Designing a minibinder against a Paracoccus HPt domain-containing protein

A phenylalanine, one helical turn from a histidine, offers its ring to the binder at this site on an HPt domain-containing protein from Paracoccus. The site is built from helices and mixes nonpolar side chains with charged and polar ones.

The target, possibly one domain of the full protein: MIDWRRVAAVRHEVGEAEFRPIIEMFLDEIEGAIMGIAASDAAGGLAGDAASLRHALQFMKGCALNIGLTALCQTCDAWEAMLLQGRQASLRTQTLMESYAASKRALMRDIEARTAHQDTGAA

The starting minibinder, 82 residues long: SEEEEAERLFVEAIKRFLQRIKKHFKGNMKVLKRLLRLMARNLAKQPNKYDKLQRRTIKKVLRKVRAEDGDDDDEEEEEEEE

The predicted pose of the binder on its target:
Amino acid sequence: MIDWRRVAAVRHEVGEAEFRPIIEMFLDEIEGAIMGIAASDAAGGLAGDAASLRHALQFMKGCALNIGLTALCQTCDAWEAMLLQGRQASLRTQTLMESYAASKRALMRDIEARTAHQDTGAA
Amino acid sequence: SEEEEAERLFVEAIKRFLQRIKKHFKGNMKVLKRLLRLMARNLAKQPNKYDKLQRRTIKKVLRKVRAEDGDDDDEEEEEEEE
């Protein structure tokens, strides 16, 4: 679900003080992309706007890759494959949103534990 | 075309995101440079053209940030070759 090596690399490069704000900026961008996809879907536009959907998926994948959201990257790849086959009608934005929410919960749980600076060895 | 428009919008989205990051780190150029470098490295192994476009855009921003911070010891001399 999460590539913790990439999460640790971000934390190392930006430092503890900036780590959570930066992760949240990446998450905010991903959420914006998902909201845009969901809005397009609600308007019945996914089938007629495949290029915009591809752009949103690729932008979201780039953000996810940088912060180690491996499961979301895989979902983005699967969605792009469906688009290239003309099968966007089979795509379910609820599934995308639920997959992202699971990844976000796991990531934020770890961030909250580490932000406390309590290295008790219980992790 | 639809593909050309999508690529343009993709680059614009990247630029917007990078400007948010740059604004956030306005007073800490060292951290900004390290983050941008990490982001570009993470995309280097990706064969997808959109990942390559994103990486190129990130590297352009990184180059500008390095120049603004005076961290361009090797590149200042090379830029005169153009």

The binder's first helix crosses that phenylalanine, target Phe59, and runs on toward target Met25 and Glu18. Its second helix covers target Val10, Val14 and Asn66, and its third reaches target Gln58. All structures and binding effects here are computed, not measured. Each variant is made by editing the binder and is compared with the template, the best design so far.

1. The first variant has serine in place of Ile21, isoleucine in place of His24 and glutamine in place of Leu38. In the template, Ile21 and His24 rest on target Met25, His24 also hydrogen-bonds to target Glu18, and Leu38 covers target Ala9, Val10 and Glu13. The variant ranks far lower. It yields no reliable bound structure, so the loss of nonpolar packing and a hydrogen bond is only a plausible cause.

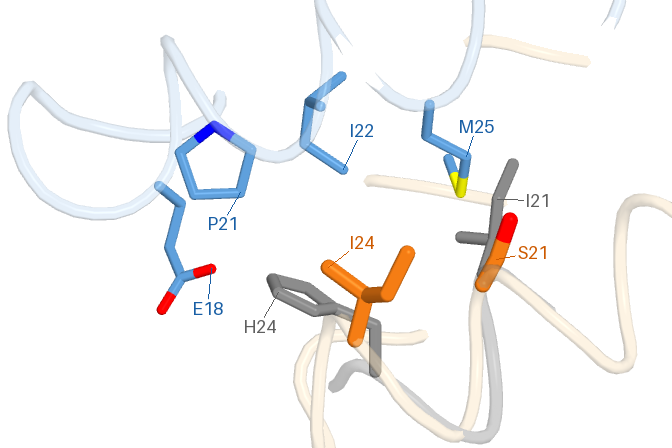
Isoleucine in place of His24 and serine in place of Ile21, near target Glu18, Ile22 and Met25, with old side chains gray, new ones orange and target residues blue. These views use one predicted model apiece and draw its polar contacts as dashes; some don't hold up in repeat predictions, and the text doesn't count them.

2. Next come threonine in place of Ala13, which lies against target Phe59, and alanine in place of Leu35, which meets target Val14 and Ile22. The pair is predicted to weaken binding. Thr13 keeps its partner, but Ala35 hardly reaches the target, and binder Arg34 loses its salt bridge to target Glu13. Shortening the leucine probably leaves a nonpolar patch poorly filled.

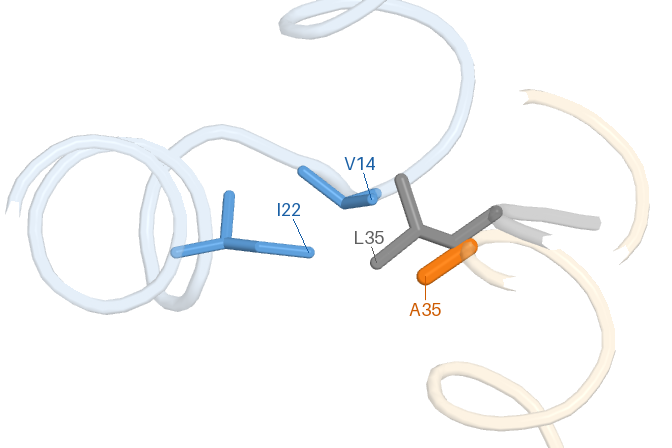
Alanine in place of Leu35, with target Val14 and Ile22.

3. This variant carries phenylalanine in place of Ile21, isoleucine in place of Met39 and aspartate in place of Tyr50. Ile21 touches target Met25, Met39 sits against target Phe26 and Asn66, and Tyr50 leans on target Gln58. Predicted binding weakens sharply, and the binder cannot be placed with confidence. Isoleucine branches near the backbone and may fit badly where flexible methionine fits, though any of the edits could be responsible.

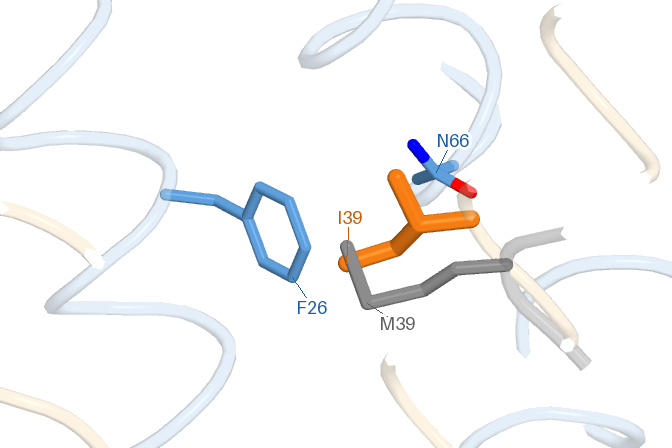
Isoleucine in place of Met39, with target Phe26 and Asn66.

4. The edits here are threonine in place of Ala13, asparagine in place of Gln46 and proline in place of Asp51. Ala13 contacts target Phe59, the loop residue Gln46 contacts target Leu65, and Asp51 just grazes target Gln58 and Lys61. The rank is about the same, and the template stays. Thr13 still meets target Phe59, while Asn46 and Pro51 only brush the target, suggesting that the loop contact contributes little.

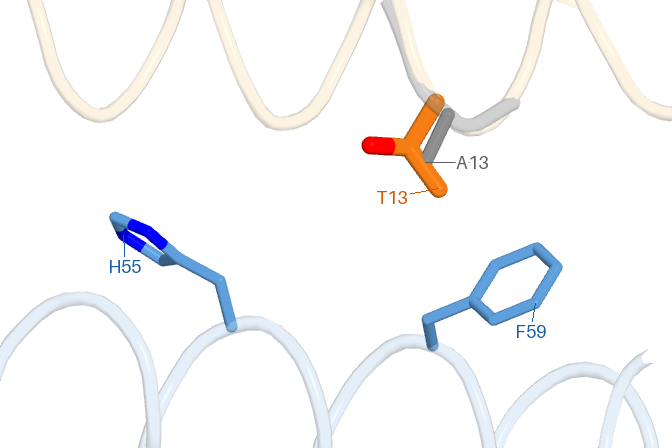
Threonine in place of Ala13, with target His55 and Phe59.

5. A single edit puts threonine in place of Ile14, another first-helix neighbor of target Phe59. Predicted binding is essentially unchanged, and the edit is not kept. Thr14 almost loses touch with the ring, while binder Glu2 picks up target Ala51. A large nonpolar side chain seems dispensable at position 14.

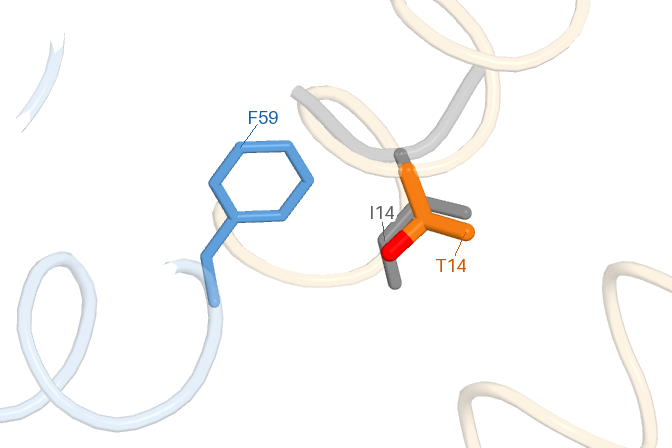
Threonine in place of Ile14, with target Phe59.

6. Now take leucine in place of Glu3, methionine in place of Leu9 and glutamine in place of Met39. Glu3 and Leu9 make only glancing contact with target Arg54 and His55, respectively, whereas Met39 lies against target Phe26 and Asn66. This combination ranks far lower, with no dependable model of the complex. Glutamine is about as long as methionine but ends in a polar amide, which may be costly to bury beside an aromatic ring.

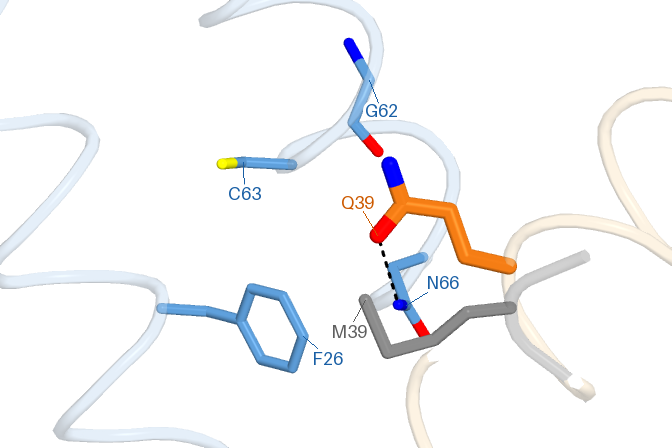
Glutamine in place of Met39, with target Phe26, Gly62, Cys63 and Asn66.

7. Methionine in place of Leu35 is paired with alanine in place of Asp51. The leucine covers target Val14 and Ile22, and the aspartate skims target Gln58 and Lys61. The variant ranks level with the template and does not replace it. Met35 keeps the leucine's partners and adds target Phe26, while binder Ala51 makes no lasting contact. Position 35 appears to tolerate another nonpolar chain of similar size.

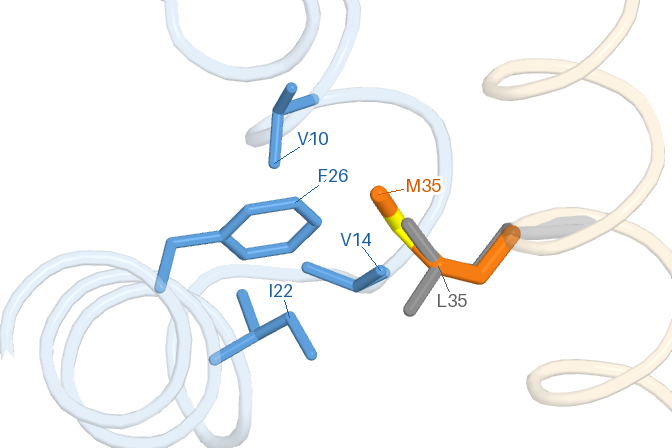
Methionine in place of Leu35, with target Val10, Val14, Ile22 and Phe26.

8. This variant has asparagine in place of both Arg34 and Met39, and aspartate in place of Tyr50. Arg34 holds target Glu13 through packing, a salt bridge and a hydrogen bond to its backbone; Met39 meets target Phe26 and Asn66; Tyr50 meets target Gln58. The edits are predicted to weaken binding greatly, and no trustworthy placement emerges. The short polar replacements probably cannot reach the old partners, but their separate effects are unknown.

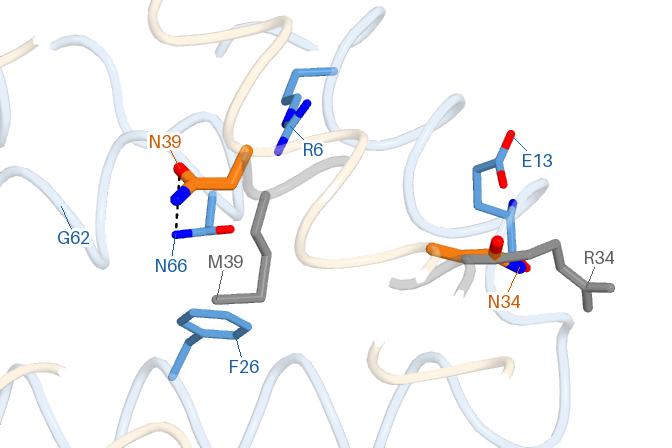
Asparagine in place of Met39 and Arg34, with target Glu13, Phe26 and Asn66.

9. Consider leucine in place of Ala6, serine in place of Ala13 and phenylalanine in place of Leu43. The alanines touch target Ala51 and Phe59, respectively, and Leu43 scarcely reaches target Leu65. The variant ranks higher and becomes the template, with all three edits carried forward. Leu6 and Ser13 keep the old partners, and Phe43 settles on target Gly62 and Asn66. Binder Leu38 gains target Arg6, and binder Asn42 takes over target Leu65 from Gln46. Glycine leaves an open spot on a helix that a ring can cover, which may explain the gain, although that edit is not tested alone.

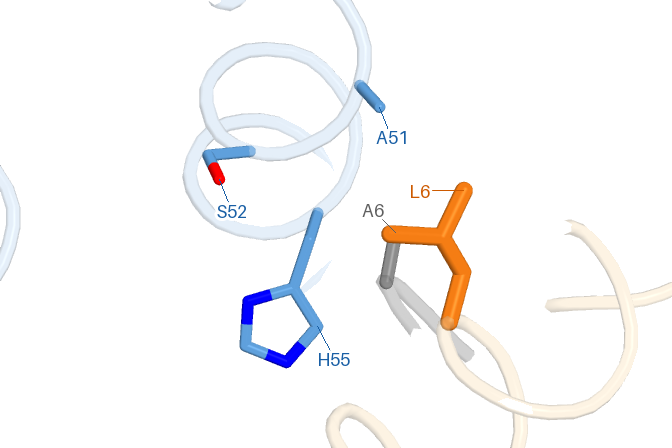
Leucine in place of Ala6, with target Ala51, Ser52 and His55.

10. The template receives asparagine in place of Phe10, lysine in place of Arg34 and tryptophan in place of Asn42. Phe10 nestles among target His55, Gln58 and Phe59, Arg34 pairs with target Glu13, and Asn42 touches target Arg6 and Leu65. The result ranks lower. Asn10 keeps target His55 and hydrogen-bonds to Gln58 but leaves Phe59, as does binder Ile14. Lys34 forms no salt bridge, and Trp42 lies on target Arg6 and Asn66. The new contacts probably fail to repay the lost ring packing and charge pair.

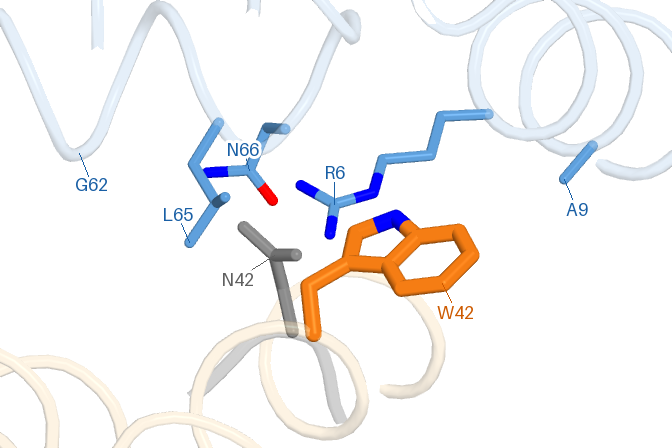
Tryptophan in place of Asn42, with target Arg6, Leu65 and Asn66.

11. Here phenylalanine stands in place of Leu9, which has no stable target contact, and leucine in place of Phe25, which rests on target Glu18 and Ile22. The rank hardly moves, so the template is retained. Phe9 finds no steady partner, and Leu25 keeps the old contacts, suggesting that binder position 25 needs no aromatic ring.

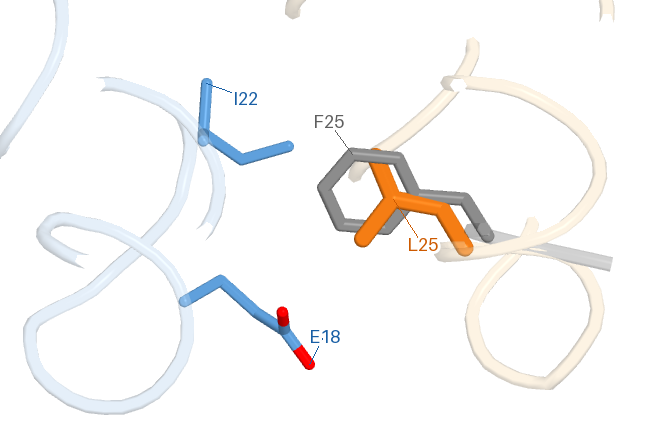
Leucine in place of Phe25, with target Glu18 and Ile22.

12. Glutamate in place of Leu38 comes with glutamine in place of Asn48. Leu38 covers target Arg6, Ala9, Val10 and Glu13, with a backbone hydrogen bond to Arg6, while Asn48 lightly brushes target Gln58. Binding is predicted to weaken. Glu38 forms a salt bridge with target Arg6 but gives up the packing, and Gln48 has no steady contact. The binder shifts, gaining contacts at target Arg54 and His55 while its His24 loses target Glu18 and Met25. A charge pair seems a poor trade for covering this nonpolar patch.

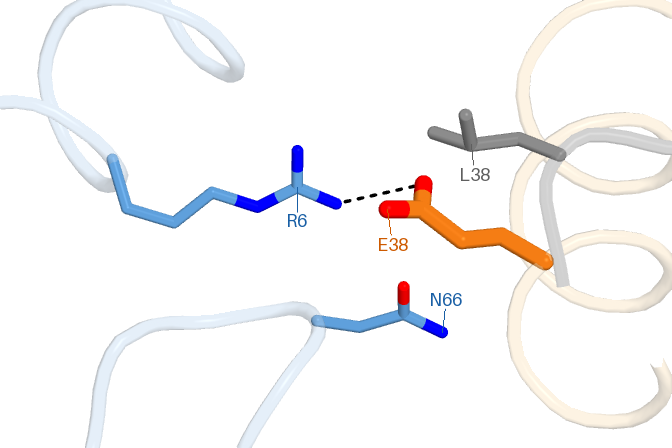
Glutamate in place of Leu38, with target Arg6 and Asn66 and the old binder overlaid on the new pose.

13. The next pair is leucine in place of Phe10, which contacts target His55, Gln58 and Phe59, and alanine in place of Val31, which contacts target Val14. It is predicted to strengthen binding, and both edits enter the template. Leu10 keeps all the ring's partners, while Ala31 only grazes the target. Along the first helix, binder Leu6 moves from target Ala51 to Arg54, Leu9 gains target His55, and Arg20 replaces Ile21 against target Met25. Smaller side chains may let that helix seat better, but neither edit can claim the credit alone.

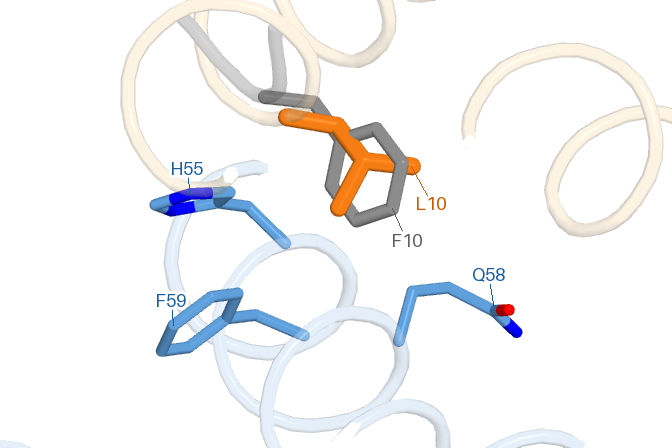
Leucine in place of Phe10, with target His55, Gln58 and Phe59.

14. The sole edit is phenylalanine in place of Leu38, which now covers target Ala9, Val10 and Glu13. The variant ranks about the same, and leucine stays. Phe38 holds those contacts and adds target Arg6. This patch apparently accepts either nonpolar side chain, with no reward for extra bulk.

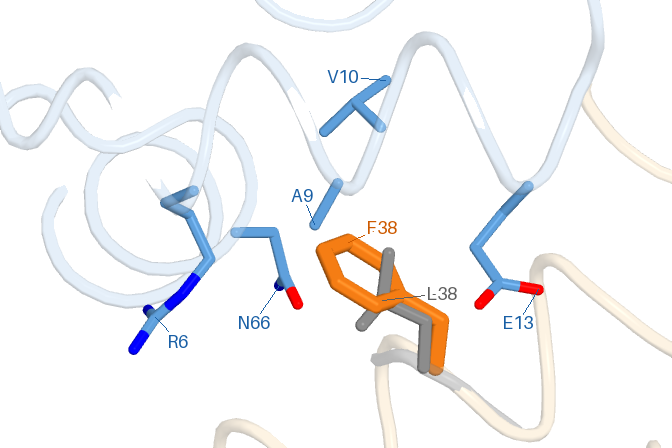
Phenylalanine in place of Leu38, with target Arg6, Ala9, Val10 and Glu13.

15. This variant combines asparagine in place of Phe17, tryptophan in place of Leu35 and tyrosine in place of Asn42. Phe17 is surrounded by target Met25, Phe26, Glu29, Phe59 and Cys63. Leu35 meets target Val14 and Ile22, and Asn42 touches target Arg6 and Leu65 and hydrogen-bonds to Asn66. The variant ranks far lower, and its bound position is uncertain. Emptying a largely nonpolar pocket is a likely cause, though the new rings may also crowd the interface.

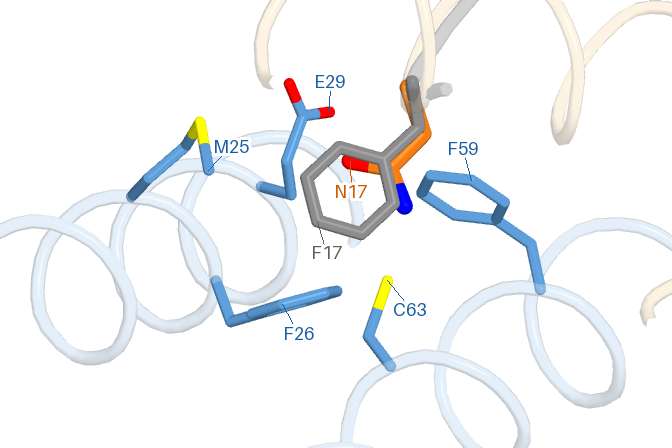
Asparagine in place of Phe17, with target Met25, Phe26, Glu29, Phe59 and Cys63.

16. The second helix takes proline in place of Arg34 and methionine in place of both Leu38 and Phe43. Arg34 lies along target Glu13, Leu38 on target Ala9, Val10 and Glu13, and Phe43 on target Gly62 and Leu65. Weaker binding is predicted. Both methionines preserve the old contacts, and binder Asp51 gains a salt bridge to target Lys61, but Pro34 hardly reaches target Glu13. Proline lacks the backbone hydrogen that a helix uses for bonding, so it may also unsettle this one.

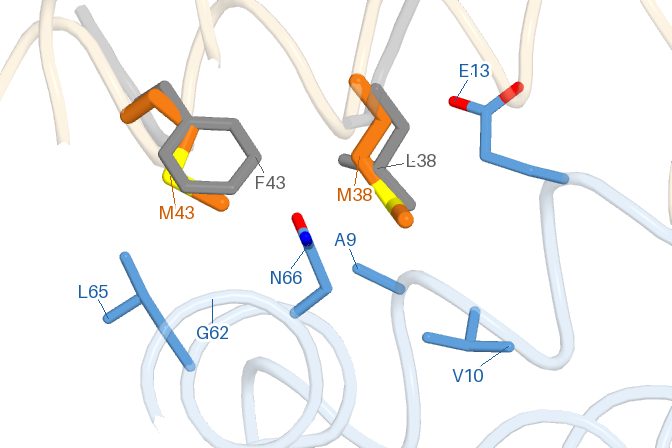
Methionine in place of Leu38 and Phe43, with target Ala9, Val10, Glu13, Gly62 and Leu65.

17. Threonine in place of Ser13 joins asparagine in place of His24 and tyrosine in place of Met39. Ser13 hydrogen-bonds to target His55 and touches Phe59; His24 hydrogen-bonds to target Glu18 and touches Ile22 and Met25; Met39 meets target Phe26 and Asn66. The set ranks lower. Most contacts survive, though Asn24 lacks target Ile22 and binder Phe25 loses target Val14. Others are gained, so the contacts give no clear explanation.

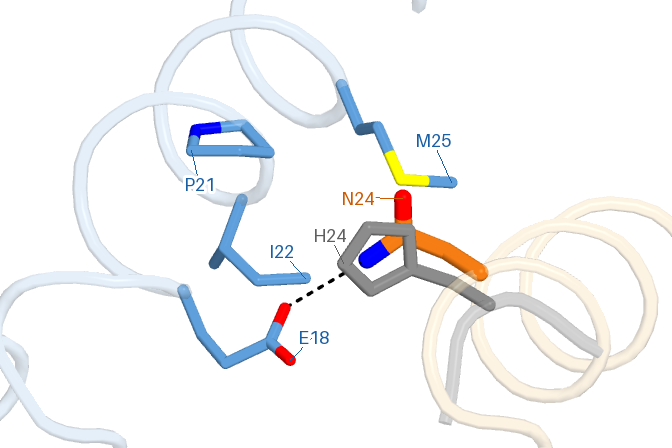
Asparagine in place of His24, with target Glu18, Ile22 and Met25.

18. Alanine goes in place of Asp51, a third-helix residue in faint contact with target Lys61. The variant ranks higher and becomes the template. Binder Ala51 has no steady partner on the target, so direct contacts do not explain the gain. The same edit brings no net change alongside Met35 in variant 7, so its benefit may depend on the surrounding sequence.

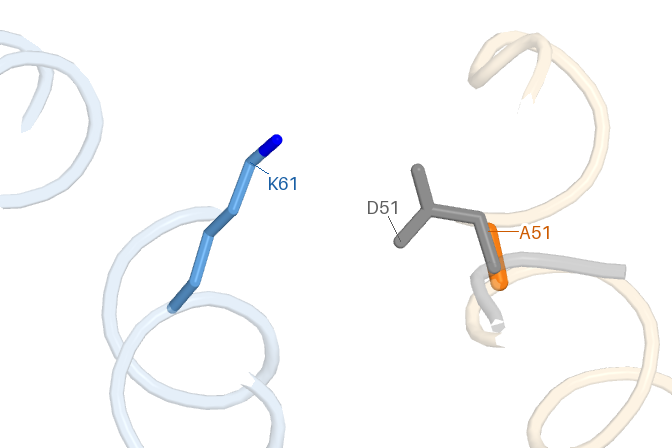
Alanine in place of Asp51, with target Lys61.

Variant 18 is the best design overall: SEEEELERLLVESIKRFLQRIKKHFKGNMKALKRLLRLMARNFAKQPNKYAKLQRRTIKKVLRKVRAEDGDDDDEEEEEEEE

It differs from the start by Leu6, Leu10, Ser13, Ala31, Phe43 and Ala51. It ranks far higher than the starting binder, and its interface is predicted with confidence.

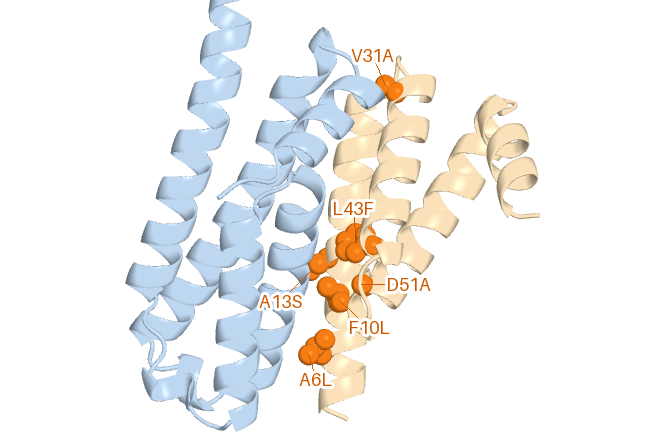
The final complex, with the target pale blue, the binder pale orange and side chains that differ from the start as orange spheres.

For this target, the predictions favor a nonpolar face spread across two binder helices. On the first, Phe17 fills the pocket by target Phe26 and Phe59, with Leu10 and a small Ser13 against target His55 and Phe59, and Leu6 nearby. On the second, they favor leucine or methionine at 35 over target Val14 and Ile22, leucine or phenylalanine at 38 over target Ala9 and Val10, Met39 beside target Phe26, and Phe43 over target Gly62. Polar partners border this face: binder Arg34 for target Glu13, His24 for target Glu18, Asn42 for target Asn66, and Arg16 and Arg20 for target Glu29. Binder positions 14 and 25 tolerate smaller side chains, and alanine serves at 31 and 51.

The predictions disfavor variants with polar or charged residues at binder positions 10, 17, 38 or 39, alanine or tryptophan at 35, or proline at 34, and every variant that replaces Met39 or Arg34 ranks lower. These warnings come from combined edits, so they say more about preserving the whole face than about any single position.